# Study questions: fitting a three-helix minibinder to a winged-helix regulator

The target is a winged helix-turn-helix transcriptional regulator from Ligilactobacillus, a member of a family best known for binding DNA. The chain shown may be only one domain of it.

Target sequence: MDFIRFGQLKKLLPDIAETTLTKQLRQLEKDKLIKRQVYPEVPPRVEYYLSPQGEAFKKVLDSIEEWGTNYIKYLQQTDN

The binder is a 71-residue minibinder made of three helices.

Starting binder sequence: SSTARYIAALVRLEDIAARVAGRDLDPDLRQIARAFERVRQAIQRGDSPDEIDRRHGELEDAVERFERRLR

This site poses a mixed chemical problem. Target residues such as L28, L50, F57, L61 and W67 offer a greasy, partly aromatic surface, while D15, D31, D62, E65 and E66 scatter negative charge around it, with K58 and K59 adding some positive charge. A binder has to bury oily side chains without stranding polar ones, and has to place its own charges sensibly. Every structure and every outcome below is a prediction model's opinion of the interface, not a laboratory measurement.

Each candidate carries two substitutions and is compared with the template, meaning the best design so far. Try to guess each outcome before reading the result.

## 1. T3V and Y6I

Both positions lie near the start of the binder's helix 1. T3V replaces a small polar side chain with a small oily one, and Y6I replaces a polar aromatic with a branched aliphatic. What happens to predicted binding?

Result: The pair is predicted to be neutral, and the template stays as it was. In the template, Y6 touches the target's L50, K58 and L61 and hydrogen-bonds to D62. I6 keeps the first three but loses D62. V3 still meets D2, and trades F3 for L50. A plausible reading is that added oily contact offsets the lost hydrogen bond.

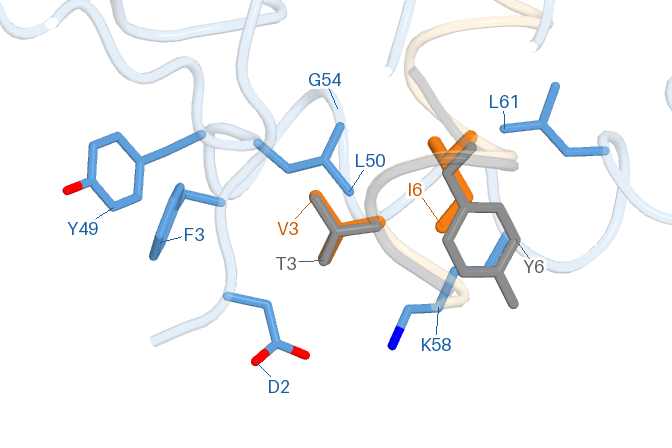
Close-up of T3V and Y6I, with the old side chains in gray, the new ones in orange, and target residues D2, F3, Y49, L50, G54, K58 and L61 in blue. In every panel, a dashed line is a polar contact in that particular model; the text follows the consensus of the predictions, so the two can differ.

## 2. Y6I and I16V

Y6I returns, now beside I16V, which trims one carbon from an oily residue further along helix 1. Does the new partner matter?

Result: This candidate is predicted to improve binding, and both substitutions carry forward. I6 again rests against L50, K58 and L61 without the hydrogen bond to D62. V16 keeps the contacts I16 had, with the target's W67 and Y71. Several neighbors shift slightly, and R5 now reaches L61. The contacts do not show which substitution earns the gain, since Y6I was neutral beside T3V.

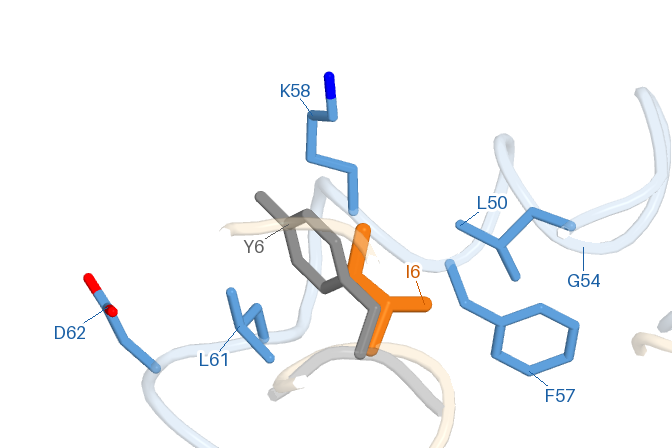
Close-up of Y6I, with target residues L50, G54, F57, K58, L61 and D62 drawn.

## 3. A4W and E60F

A4W puts the largest side chain in place of one of the smallest, early in helix 1. E60F swaps a negative charge for an aromatic ring in helix 3. Do two big aromatics help?

Result: A large predicted loss; neither is kept. W4 does find partners: it touches the target's I4, Q8 and L12 and hydrogen-bonds to the backbone of F3, where A4 met only I4. But nearby I7 loses I34 and Y48, and F60 gives up E60's contact with V60 for a marginal one with S63. The likely lesson is that tryptophan's bulk disturbs its neighbors, though E60F may share the blame.

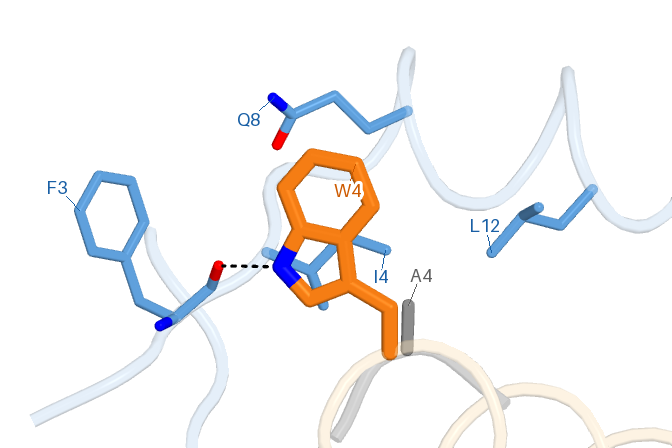
Close-up of A4W, with target residues F3, I4, Q8 and L12 drawn.

## 4. I52L and H56A

Both sites are in helix 3. I52L exchanges one oily residue for its isomer, and H56A cuts a histidine back to a methyl group. How much does the interface notice?

Result: The candidate is expected to leave affinity about unchanged, so the template stands. Residue 52 has no steady target contact in either form. H56 touches A56, F57 and V60 on the target, while A56 of the binder keeps only V60. The binder's E67 also loses its contacts with E66 and the backbone of W67. These losses would suggest a worse result, so the contacts do not explain the tie.

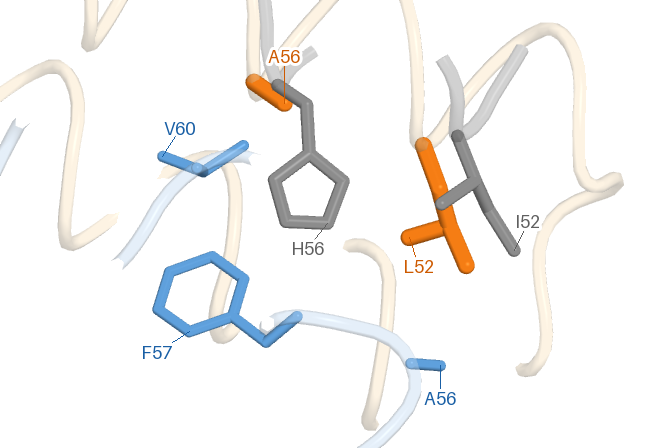
Close-up of H56A and I52L, with target residues A56, F57 and V60 drawn.

## 5. L10M and E60M

L10 sits mid-way along helix 1, and E60 in helix 3. Both become methionine, which is long, flexible and oily. Is flexibility an asset here?

Result: The pair is predicted to be strongly deleterious, and is dropped. L10 fits against L28, L33 and F57; M10 keeps L28 and F57, loses L33, and adds G54 and L61. M60 exchanges V60 for S63 and I64. Contacts are traded more than lost, so they do not account for so large a drop.

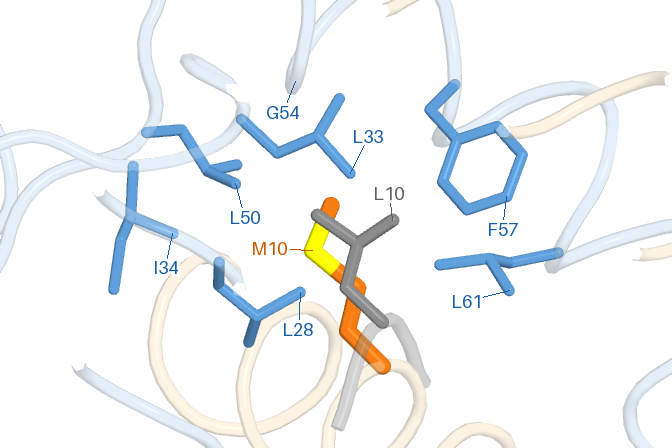
Close-up of L10M, with target residues L28, L33, I34, L50, G54, F57 and L61 drawn.

## 6. L10I and E60I

The same two positions now both take isoleucine, which is stiffer than methionine and branched close to the backbone. Does shape change the answer?

Result: Affinity is expected to fall sharply, and the template remains. The model does not settle on a reliable placement for this candidate, so there are no new contacts to compare with L10's hold on L28, L33 and F57 or E60's on V60. The cause stays open, as does the share owed to each substitution.

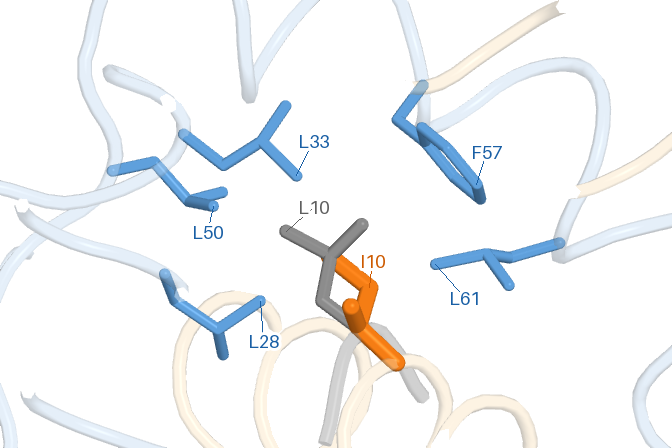
Close-up of L10I, with target residues L28, L33, L50, F57 and L61 drawn.

## 7. I6N and F66Y

I6N places a polar amide in helix 1 where the template has an oily residue. F66Y adds a hydroxyl to an aromatic ring in helix 3. Can this surface accept more polarity?

Result: Binding is predicted to be impaired, and neither substitution is kept. N6 retains L50 and L61 but loses K58, while Y66 retains W67 and loses Y71 and Y74. R5 also drops its salt bridge with the target's D62. Probably the added polar groups suit these oily surroundings poorly.

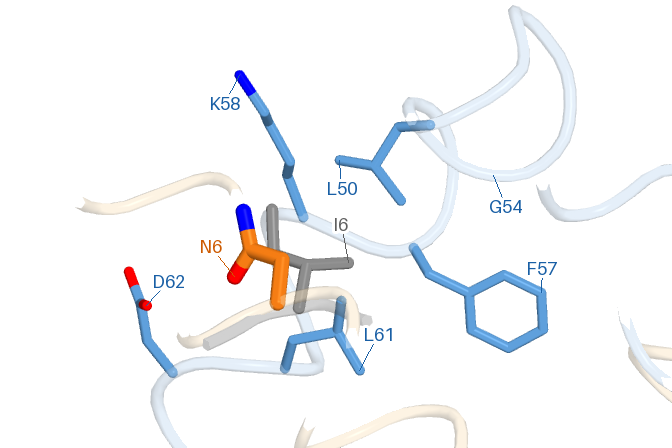
Close-up of I6N, with target residues L50, G54, F57, K58, L61 and D62 drawn.

## 8. E14A and I43K

E14A removes a negative charge from helix 1. I43K puts a positive charge in place of an oily residue in helix 2. Is this a good redistribution of charge?

Result: A large predicted loss, so the template is unchanged. E14 touches Q24, Q27 and L28 while sitting near the like-charged D31, and I43 touches Q53. The candidate has no trustworthy modelled placement, so its contacts cannot be read. Easing the repulsion near D31 is evidently not enough to save the pair.

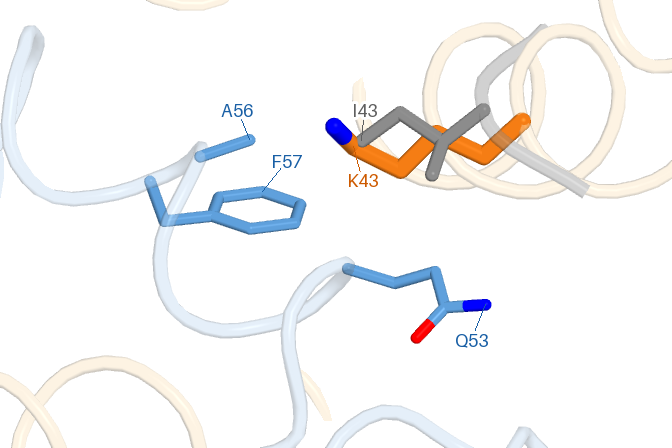
Close-up of I43K, with the variant laid onto the earlier design's pose and target residues Q53, A56 and F57 drawn.

## 9. R40H and F66Y

R40H, in helix 2, replaces a long, positively charged side chain with a shorter one that is mostly neutral. F66Y appears again. What does this combination do?

Result: The candidate is predicted to be far worse and is set aside. R40 forms a salt bridge with D31 and touches L33; H40 has no steady partner. Y66 keeps only a faint contact with Y74, where F66 met W67, Y71 and Y74. Losing a charge pair likely hurts, but F66Y is present in both of its losing candidates, so the blame is shared.

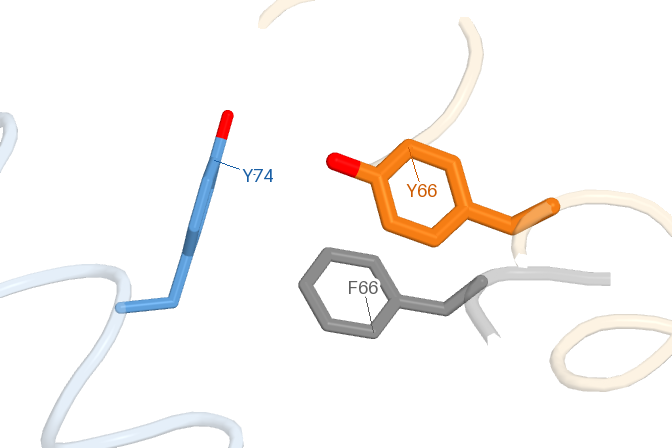
Close-up of F66Y, with the old binder laid onto the new pose and target residue Y74 drawn.

## 10. H56I and V63M

Both sites are in helix 3. H56I turns a polar ring into a branched aliphatic, and V63M lengthens an oily side chain. Does more grease help here?

Result: This is a large predicted gain, and both substitutions join the template. I56 meets the same three target residues as H56: A56, F57 and V60. M63 keeps W67 and swaps S63 for I64. An oily side chain probably suits A56, F57 and V60 better than histidine does, though the pair is tested only together.

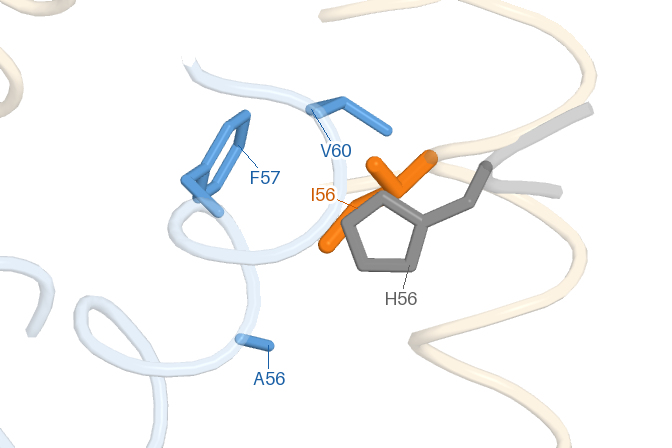
Close-up of H56I, with target residues A56, F57 and V60 drawn.

## 11. A8I and E67D

A8I enlarges a small oily residue in helix 1. E67D shortens an acid in helix 3 while keeping its charge. Are such modest changes felt?

Result: The pair is expected to enhance affinity, and both substitutions are carried forward. I8 touches L12 and L13, as A8 did, but with more oily surface to offer. D67 keeps W67 and its hydrogen bond to N70, loses its packing against N70, and remains near the like-charged E66. The larger side chain at position 8 may be the help, but nothing separates the two.

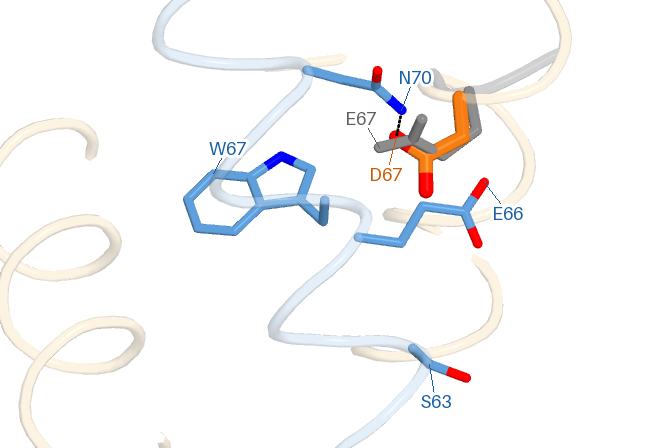
Close-up of E67D, with target residues S63, E66, W67 and N70 drawn.

## 12. S2Y and I56H

S2Y adds a large aromatic at the start of helix 1. I56H restores the histidine that the starting design had. Can the new aromatic pay for the reversal?

Result: The candidate is predicted to impair binding severely, and is rejected. Y2 gains L50 and K58, where S2 had only slight contact with K58 and L61. H56 shifts to K59 and V60 and hydrogen-bonds to S63, giving up A56 and F57. The loss of oily contact at position 56 is a likely contributor.

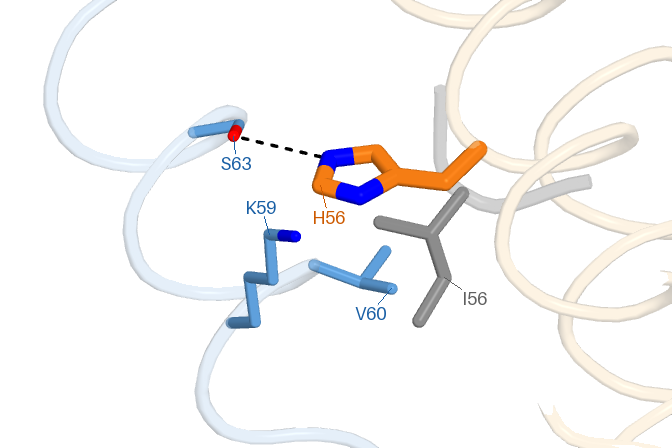
Close-up of I56H, with the old binder laid onto the new pose and target residues K59, V60 and S63 drawn.

## 13. R19E and D67H

R19E reverses a charge near the end of helix 1. D67H replaces an acid with a histidine in helix 3, close to the target's E66. Does removing an acid beside an acid pay off?

Result: It is predicted to be deleterious overall, and the template holds. R19 hydrogen-bonds to Y71 and touches L75, but E19 has no steady partner. H67 gains a hydrogen bond to E66 and keeps the one to N70, yet loses W67. The loss of R19's contacts may outweigh the gain, though the two effects are not separated.

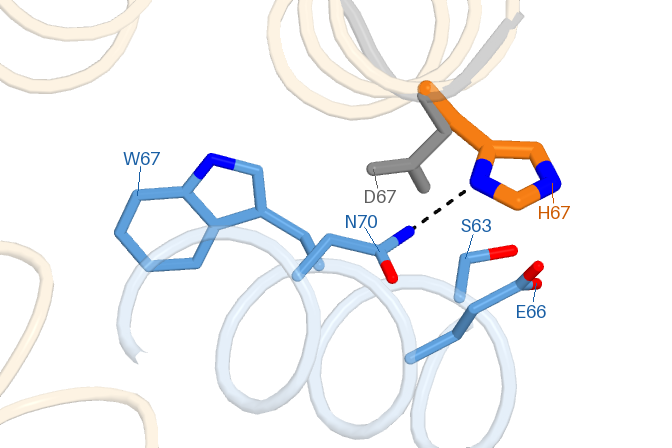
Close-up of D67H, with target residues S63, E66, W67 and N70 drawn.

## 14. Q44K and I56H

Q44K introduces a positive charge in helix 2, and I56H comes back. Is a new charge enough to change the verdict?

Result: Another large predicted loss, with nothing kept. K44 forms a salt bridge with D31, where Q44 had no steady contact. H56 again gives up A56 and F57 for K59 and a hydrogen bond to S63. The whole binder shifts, and I7 loses L50. One added charge pair apparently does not make up for this.

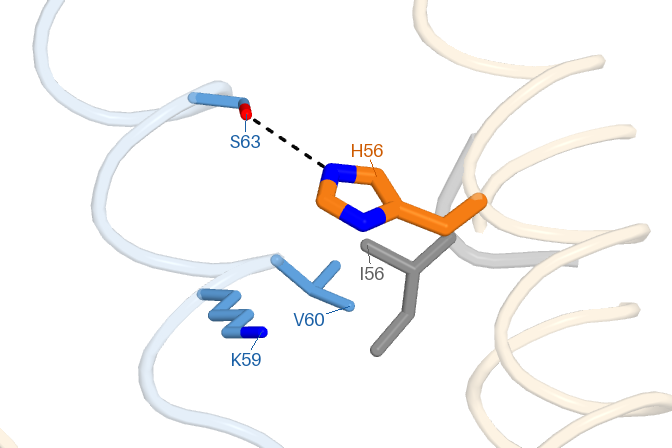
Close-up of I56H, with the old binder laid onto the new pose and target residues K59, V60 and S63 drawn.

## 15. R12F and I56H

R12F trades a positive charge for an aromatic ring in the middle of helix 1, again beside I56H. Does this partner fare any differently?

Result: Affinity is expected to be reduced, so the template stays. F12 keeps W67, G68, Y71 and I72 and adds L13 and I16, but cannot form R12's salt bridge with D15. H56 holds V60 and hydrogen-bonds to the backbone of A56, losing F57. I56H now has three different partners and three predicted losses, which strengthens the case against it without isolating it.

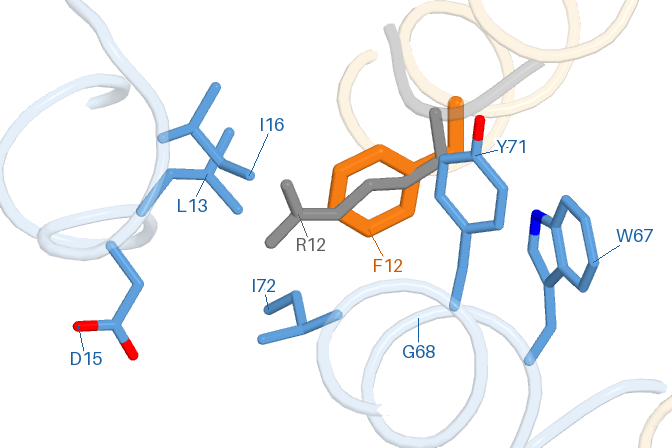
Close-up of R12F, with target residues L13, D15, I16, W67, G68, Y71 and I72 drawn.

## 16. I43E and E60Q

I43E puts a negative charge in place of an oily residue in helix 2. E60Q removes a charge in helix 3 while nearly preserving shape. Which matters more?

Result: Together they are predicted to weaken binding, and neither is adopted. E43 keeps Q53 but loses K32 and L33. Q60 retains everything E60 had: V60, S63 and the hydrogen bond to S63. The visible damage is therefore at position 43, where a charge probably fits poorly against L33, but the contacts cannot clear E60Q.

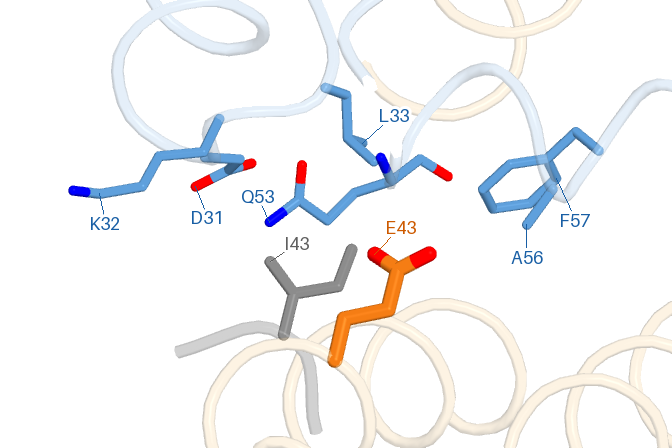
Close-up of I43E, with target residues D31, K32, L33, Q53, A56 and F57 drawn.

## 17. R5L and L10V

Both substitutions are in helix 1. R5L exchanges a positive charge for an oily side chain, and L10V shortens an oily one. Is extra grease welcome at position 5?

Result: The candidate is predicted to bind less well than the template, which is retained. L5 still touches L61 and E65 but loses R5's salt bridges with D62 and E65. V10 keeps L28 and F57 and loses L33. Lost charge pairing and a smaller oily contact both point the same way, so either could contribute.

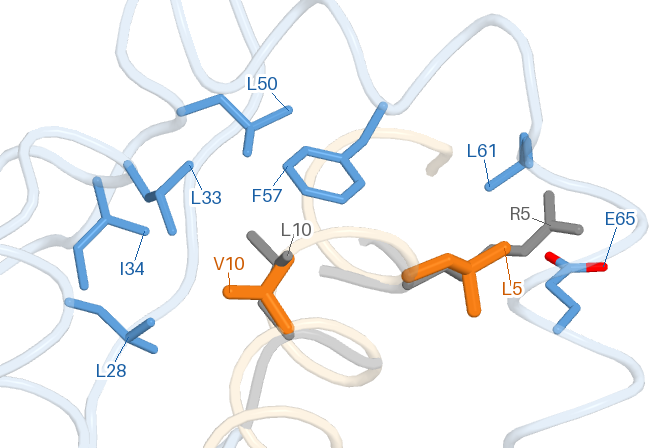
Close-up of L10V and R5L, with target residues L28, L33, I34, L50, F57, L61 and E65 drawn.

## 18. I6M and F66L

I6M makes an oily side chain in helix 1 longer and more flexible. F66L replaces an aromatic ring in helix 3 with an aliphatic group. Both stay oily, so is anything lost?

Result: There is a predicted loss, and the template survives unchanged. M6 keeps L50, F57, K58 and L61 and even adds I64. L66 retains only a weak contact with W67, where F66 also met N70, Y71 and Y74. The smaller, non-aromatic side chain is the likelier weak point, although I6M is not cleared.

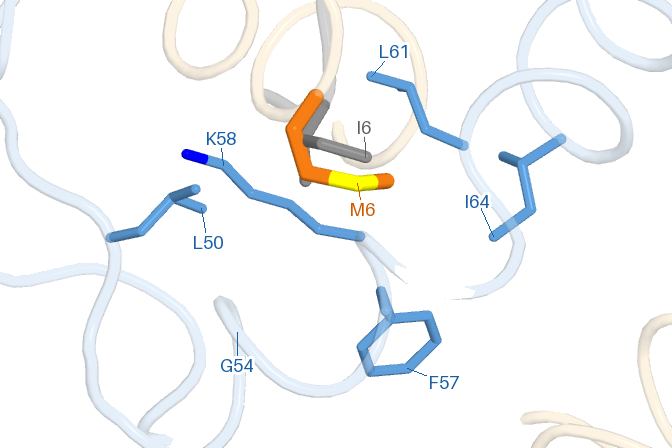
Close-up of I6M, with target residues L50, G54, F57, K58, L61 and I64 drawn.

## The design that remains

The overall best is the template from candidate 11. It carries Y6I, A8I, I16V, H56I, V63M and E67D, and is predicted to bind far better than the starting design.

Final binder sequence: SSTARIIIALVRLEDVAARVAGRDLDPDLRQIARAFERVRQAIQRGDSPDEIDRRIGELEDAMERFDRRLR

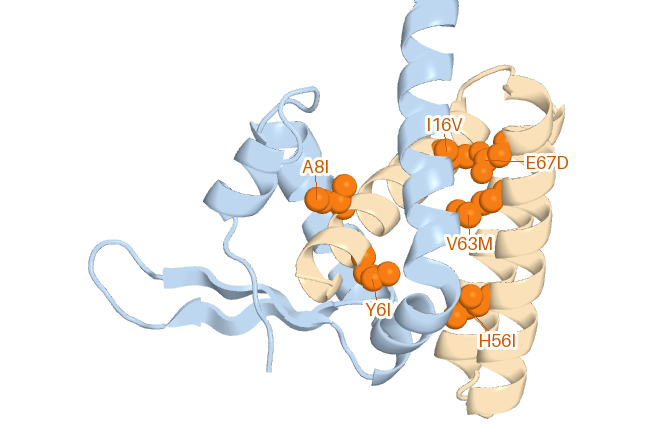
The whole final complex, with the target in pale blue, the binder in pale orange, and the side chains that differ from the start shown as orange spheres.

## What this target wants from a binder

The predictions favor an oily core along helix 1. Position 6 does well with isoleucine, against L50, F57, K58 and L61; asparagine and methionine there both appear in losing pairs. Position 10 favors leucine, against L28, L33 and F57, since methionine, isoleucine and valine all come with losses, each beside another substitution. Isoleucine at 8 and valine at 16 belong to winning pairs.

In helix 3, position 56 favors isoleucine over A56, F57 and V60, and a return to histidine loses with every partner tried. Methionine at 63 suits I64 and W67 in the one pair that tests it. Position 66 favors phenylalanine, near W67, Y71 and Y74; tyrosine and leucine both keep fewer contacts. In helix 2, position 43 favors isoleucine over either charge tried.

Positive charge appears useful where it meets the target's acids: R5 with D62 and E65, R12 with D15, and R40 with D31. Every candidate that replaces one of these arginines loses, always with a second change present. E60 is also best left alone, as phenylalanine, methionine, isoleucine and glutamine all sit in losing pairs.

What to avoid, on this evidence, is polarity at the oily positions, the loss of arginines that face acids, and trust in contact gains alone. W4, K44 and M6 each add contacts in candidates that are still predicted to be worse.